Engineer: The target is the bacterial ascorbate-specific phosphotransferase enzyme IIB component.

Target sequence: MKIKAIAACGNGMGSSQMIKMKINKVFKRLGIDAEIGHMSVGEAKGVANNYDMIFVSETFTSQFRTGKDTKVIGLKNLLSEKEIEAKIREALDMPAE

Starting minibinder sequence: SNLSKFGLTEEEEREIKRLARMMVYDLKNGIMTEKDLKNFYAQFDPEEPLVRAFKHYFDKYLAEQ

This is the structural model for those sequences.
Amino acid sequence: MKIKAIAACGNGMGSSQMIKMKINKVFKRLGIDAEIGHMSVGEAKGVANNYDMIFVSETFTSQFRTGKDTKVIGLKNLLSEKEIEAKIREALDMPAE
Amino acid sequence: SNLSKFGLTEEEEREIKRLARMMVYDLKNGIMTEKDLKNFYAQFDPEEPLVRAFKHYFDKYLAEQ
Repeated sequence: MKIKAIAACGNGMGSSQMIKMKINKVFKRLGIDAEIGHMSVGEAKGVANNYDMIFVSETFTSQFRTGKDTKVIGLKNLLSEKEIEAKIREALDMPAE
Repeated sequence: SNLSKFGLTEEEEREIKRLARMMVYDLKNGIMTEKDLKNFYAQFDPEEPLVRAFKHYFDKYLAEQ
């Protein structure tokens, strides 16, 4: 099973790429096969339901309307591997570490 | 492994260099504003390795003209 995810940020084009790099590192460390895209929040809102997970600053989570198969994951620290791992484990019903 | 002075893998270093070049181009060509750059940095802890590496290469490439 492959997880399809995106990293999204406000207007900072480069910001989503940095967040994506961290998310990809965490998925690899967990041994989870994932495909991570990056885009702006504005772009992500239009395609969110095509993905399993949307990683975004917690300040933007309320802007997304998604179906039951898409999790919007708000982050307090966008580059925190510890926070990202905890949120992935929660979203996938994995044991806490 | 062969980690950079920022503690990044070779692949991570390459990605940050590419991003820095892209953002220098965008800034110089008016695609990105100084306000956009300020907002970019404001999202992150300046001590994060990726951010430190980005700033290093961004400043270097911006100075190259």

Analyst: Every structure and every effect on binding discussed here is predicted by computation rather than measured.

Engineer: The first round is L19→V/E48→F/L50→K. Binder L19 rests against target Q17, E48 against target L79, and L50 against target M18 and K22. What happens?

Analyst: Predicted binding is much weaker, so the starting design remains the incumbent, our best so far. The variant has no reliable placement on the target. A lysine beside target K22 could be repelled, but that effect can't be separated from the other changes.

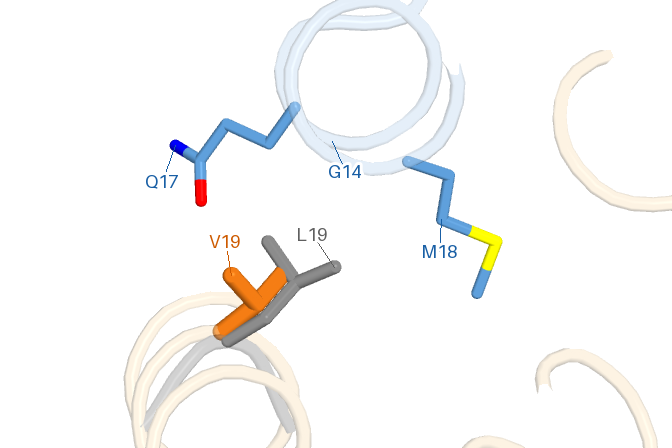
L19→V overlaid on the earlier pose, with the old side chain gray, the new one orange, and target G14, Q17 and M18 blue. Each close-up shows one of several predicted models, with close polar atoms joined by dashes; the text counts only contacts that most of the models share.

Engineer: What about L19→M/Q43→G? Binder L19 touches target Q17, and Q43 hydrogen-bonds to target S15.

Analyst: The predicted effect is negative, and neither change is kept. The methionine lies against target M18, the glycine only grazes target N11, and binder F44 loses target L78. Glycine gives up the hydrogen bond and may also loosen the binder's second helix.

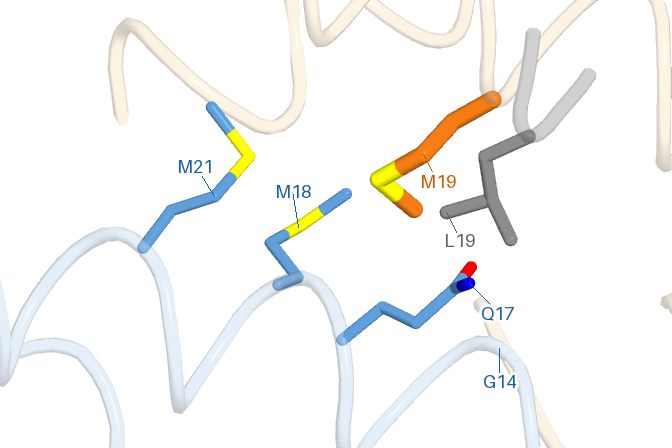
L19→M with target G14, Q17, M18 and M21.

Engineer: Binder F44 sits in a loop, touching target S15, M18, I19, L78 and L79. How does F44→Q fare?

Analyst: It is predicted to be very harmful and is dropped. No dependable bound arrangement emerges. That patch is mostly hydrophobic, so a polar amide is probably a poor substitute for the ring.

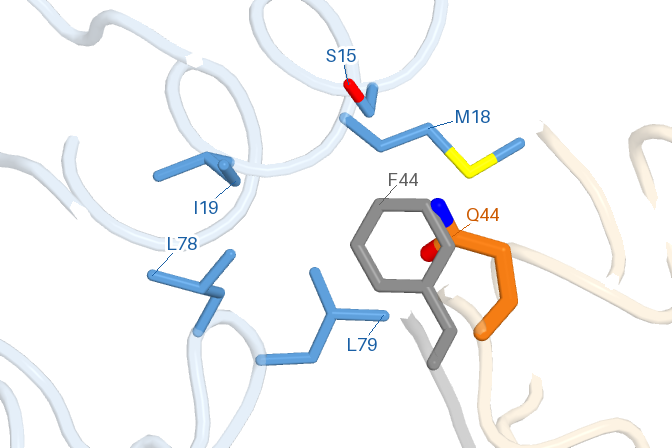
F44→Q with target S15, M18, I19, L78 and L79.

Engineer: And L50→F, in the binder's third helix? The leucine lies against target M18 and K22.

Analyst: Predicted binding is stronger, making this the incumbent. Phenylalanine keeps those contacts and reaches target M21, while binder E48 gains a salt bridge to target K22. The larger ring plausibly covers more of the methionines, whose flexible, nonpolar side chains suit aromatic partners.

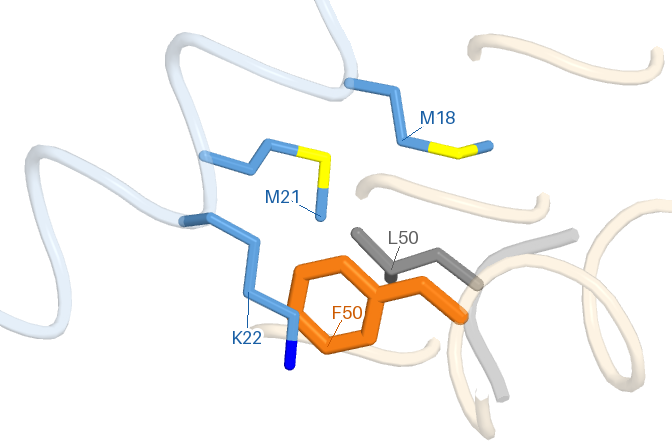
L50→F with target M18, M21 and K22.

Engineer: Next is I16→V/E48→D/F54→L. Binder I16 touches target M21, E48 pairs with target K22 and touches L79, and F54 meets target M18.

Analyst: The predicted effect is strongly negative, so the incumbent stays. The complex is too uncertain to read contacts from. Each change keeps the residue's general character but shrinks it, which suggests that reach matters somewhere in this set.

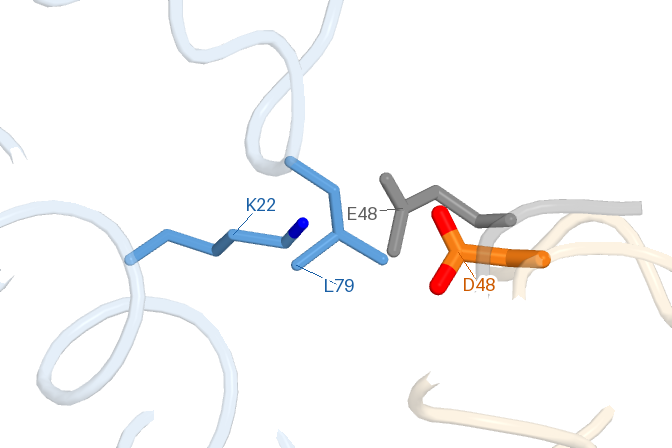
E48→D with target K22 and L79.

Engineer: What does E11→D/E12→D/F50→W do? The glutamates form salt bridges with target K28 and K25 respectively, and F50 covers target M18, M21 and K22.

Analyst: Predicted binding is far weaker, and the changes are discarded. With no trustworthy pose, the cause is a guess: the shorter aspartates may miss the lysines, or tryptophan may be too bulky.

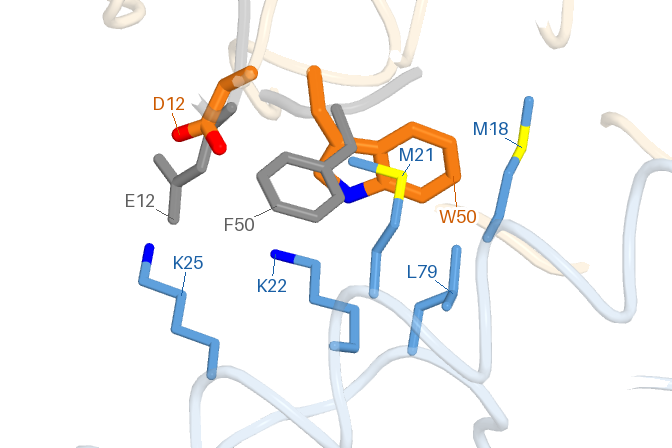
F50→W and E12→D with target M18, M21, K22, K25 and L79.

Engineer: How about E15→A alone? This glutamate, in the binder's first helix, leans on target M21.

Analyst: It is predicted to be harmful, so E15 stays. Alanine still touches M21, but binder F54 loses target M18, and binder E48 trades its salt bridge with target K22 for a hydrogen bond to target N77. The longer side chain may help set how the whole binder sits.

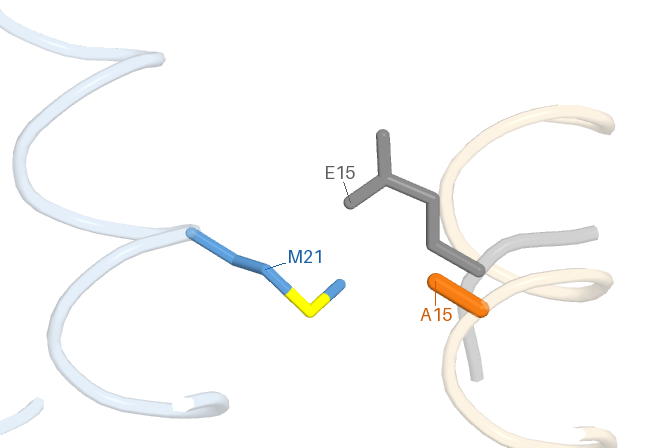
E15→A with target M21.

Engineer: Now L19→V by itself. In the incumbent, that leucine contacts target Q17 and M18.

Analyst: Predicted binding is weaker, and leucine is retained. Valine meets target G14 and Q17, binder I16 moves from target M21 to M18, and binder E48 loses its bridge to target K22. A shorter, beta-branched residue, less suited to a helix, may shift the packing.

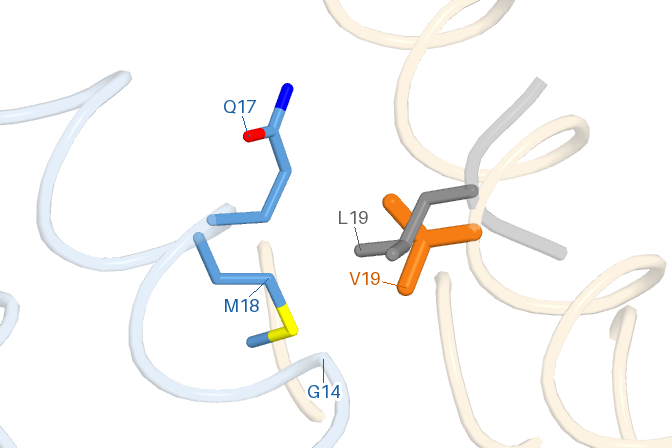
L19→V with target G14, Q17 and M18.

Engineer: K38→R/Q43→T alters the binder's second helix. K38 has no lasting target contact, while Q43 hydrogen-bonds to target S15. What is the result?

Analyst: The pair is predicted to be helpful, and both join the incumbent. Arginine makes no steady contact either, but threonine hydrogen-bonds to target N11. That new partner is a plausible reason, although neither change is tested alone.

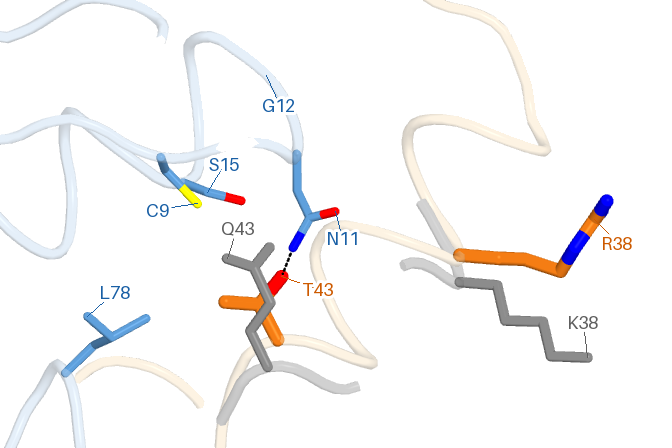
Q43→T and K38→R with target C9, N11, G12, S15 and L78.

Engineer: Binder E12 lies along target K25 and forms a salt bridge with it. What comes of E12→T?

Analyst: Much weaker predicted binding, so the glutamate stays. The binder can't be placed with confidence. Threonine is short, uncharged and less favorable in a helix, so losing the charge pair is a likely cause, though perhaps not the only one.

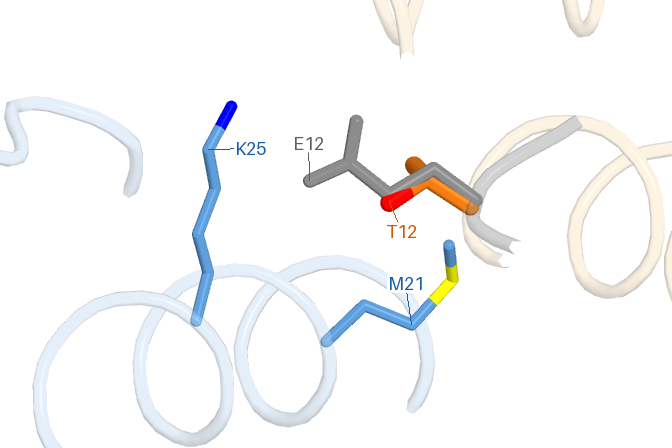
E12→T overlaid on the earlier pose, with target M21 and K25.

Engineer: Consider N2→P/R18→Q/M22→R. Binder N2, in a loop, and R18, in the first helix, have no steady target contact, and M22 just brushes target Q17.

Analyst: The predicted effect is positive, and all three are carried forward. None of the new residues holds a lasting contact with the target, so the contacts don't explain this gain.

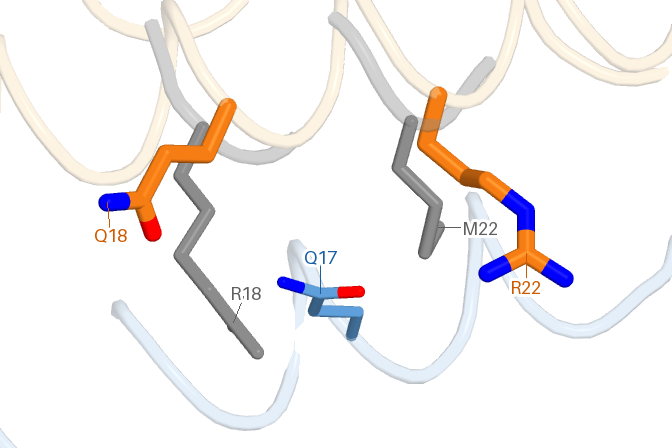
M22→R and R18→Q with target Q17.

Engineer: What about L19→S/T43→R/E48→R? Binder L19 now only skims target G14, Q17 and M18. T43 hydrogen-bonds to target N11, and E48 pairs with target K22 and touches L79.

Analyst: Together they are predicted to be very harmful, leaving the incumbent in place. No clear binding arrangement appears. Reversing the charge beside target K22 could cause repulsion, and arginine might crowd the space near target N11.

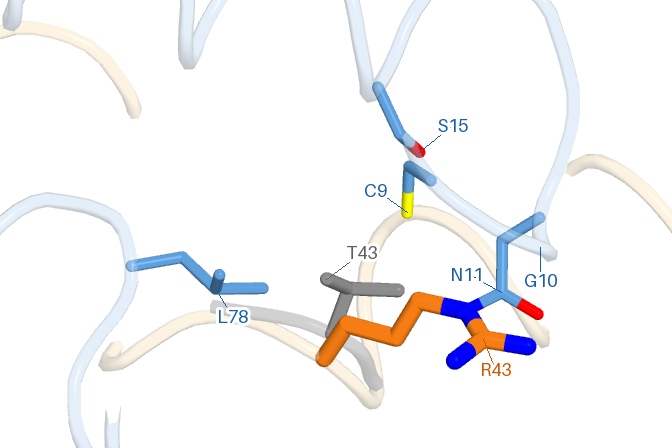
T43→R overlaid on the earlier pose, with target C9, G10, N11, S15 and L78.

Engineer: And L19→H/F44→W/F54→D? Binder L19 has those same light contacts, F44 sits against target S15, M18, I19 and L79, and F54 against target M18.

Analyst: Predicted binding is far weaker, and nothing is kept. Histidine hydrogen-bonds to the backbone of target G14 and touches Q17. Tryptophan gains target L78 but loses M18, and aspartate has no stable contact. Binder F50 also loses target M18, although I16 picks it up, and binder T43 loses its bond to target N11. Withdrawing the aromatic rings from M18 may outweigh the new contacts.

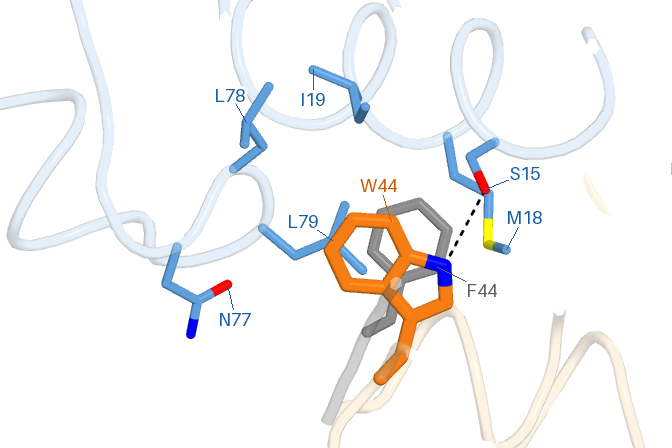
F44→W with target S15, M18, I19, N77, L78 and L79.

Engineer: How does T43→Q/F44→L do? The threonine bonds to target N11, and the phenylalanine covers target S15, M18, I19 and L79.

Analyst: The predicted effect is strongly negative, so the incumbent holds. Glutamine touches and hydrogen-bonds to target S15, while leucine keeps only target S15 and L79. Binder L19 settles against target G14, and E12 loses its packing against target K25. Leucine may be too small to span the hydrophobic patch, though losing the N11 bond could contribute.

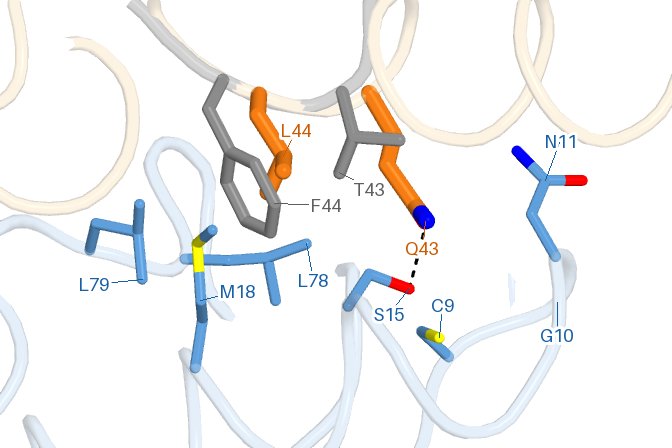
F44→L and T43→Q with target C9, G10, N11, S15, M18, L78 and L79.

Engineer: Next is E12→Q/F40→N. Binder E12 pairs with target K25, and F40, in the second helix, lies over target G14, S15 and M18.

Analyst: This pair is predicted to be highly harmful and is set aside. Its position on the target is uncertain. Glutamine keeps the length but removes the charge, and asparagine lacks the broad ring that covers the glycine. Either loss could be responsible.

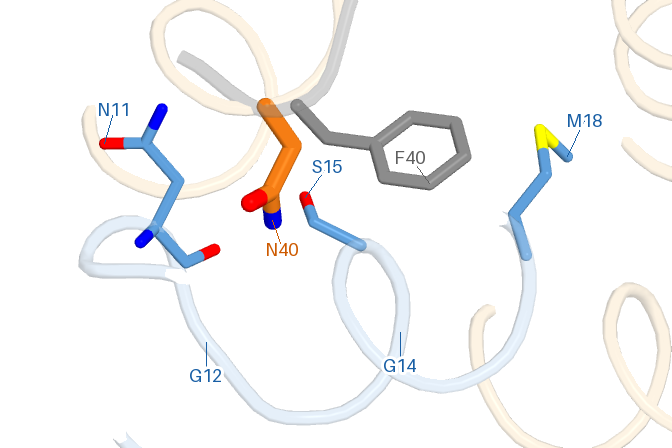
F40→N overlaid on the earlier pose, with target N11, G12, G14, S15 and M18.

Engineer: What of F44→Y/E48→A/F50→H? Binder F44 meets target S15, M18, I19 and L79, E48 meets target K22 and L79, and F50 meets target M18, M21 and K22.

Analyst: Predicted binding is much weaker, and the incumbent is unchanged. There is no reliable complex to inspect. Both rings become more polar against a largely hydrophobic surface, and alanine can't form a salt bridge, so several costs may add up.

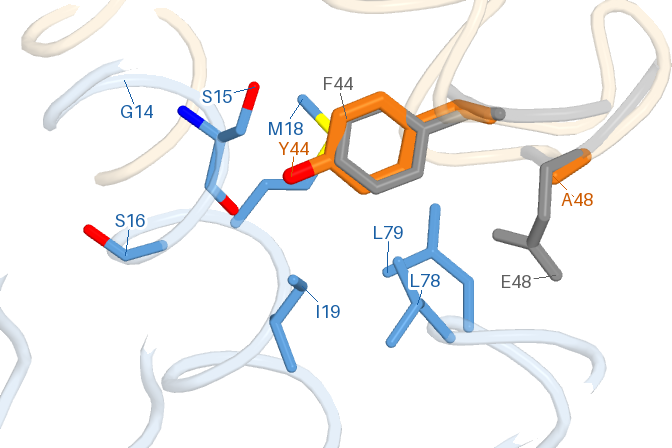
F44→Y and E48→A overlaid on the earlier pose, with target G14, S15, S16, M18, I19, L78 and L79.

Engineer: And T43→Q/V51→I? Binder T43 bonds to target N11, while V51, in the third helix, lightly touches target M18 and L79.

Analyst: The predicted effect is strongly negative, and both are dropped. Glutamine bonds to target S15, and isoleucine rests more fully on target M18 and L79. However, binder F44 loses M18, and binder E48 swaps its bridge to target K22 for a hydrogen bond to target N77. The added bulk may displace its neighbors, but the glutamine could also be responsible.

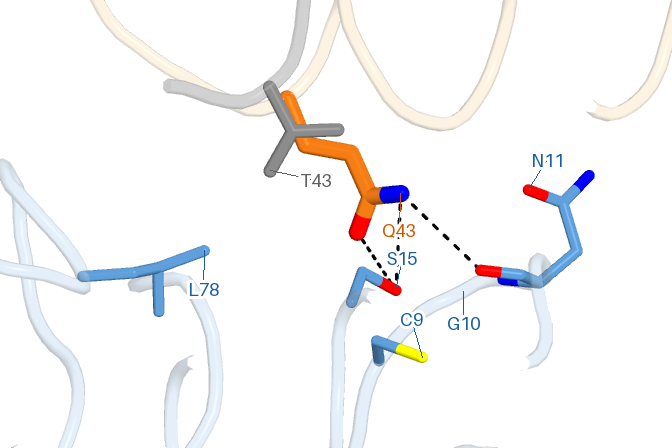
T43→Q with target C9, G10, N11, S15 and L78.

Engineer: Which design is best overall?

Analyst: The incumbent carrying N2→P/R18→Q/M22→R/K38→R/Q43→T/L50→F. Its predicted binding is much stronger than the starting design's, and its interface is modelled with confidence.

Final sequence: SPLSKFGLTEEEEREIKQLARRMVYDLKNGIMTEKDLRNFYATFDPEEPFVRAFKHYFDKYLAEQ

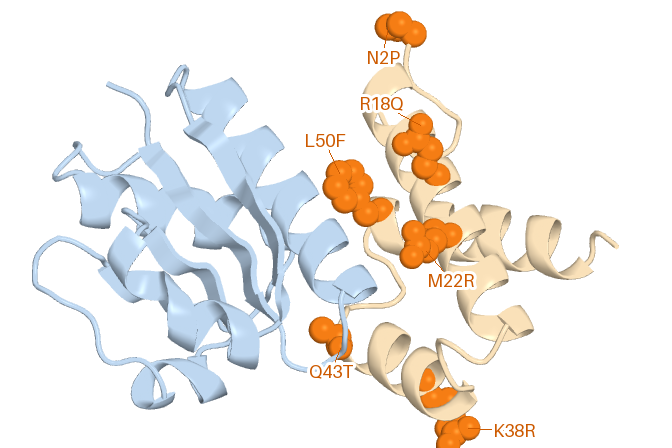
The final complex, with the target pale blue, the binder pale orange, and side chains that differ from the start as orange spheres.

Engineer: So what does this target want from a binder?

Analyst: The predictions favor phenylalanines at binder positions 40, 44, 50 and 54, gathered around target M18. The clearest evidence is at 50, where phenylalanine beats leucine, and at 44, where it far outdoes glutamine. Support for F40 and F54 comes from contacts and combined changes. Binder E15 and I16 cover target M21, and the predictions prefer glutamate to alanine at 15 and leucine to valine at 19.

Around that core, they favor glutamates at binder 11, 12 and 48, facing target K28, K25 and K22 respectively, though only E12 is tested alone. Threonine at 43, bonding to target N11, also appears favored, but it always changes alongside something else. The predictions argue against shrinking the core rings or making them polar, against enlarging them to tryptophan in the combinations tried, and against shortening, neutralizing or reversing the acidic side chains that face the target's lysines.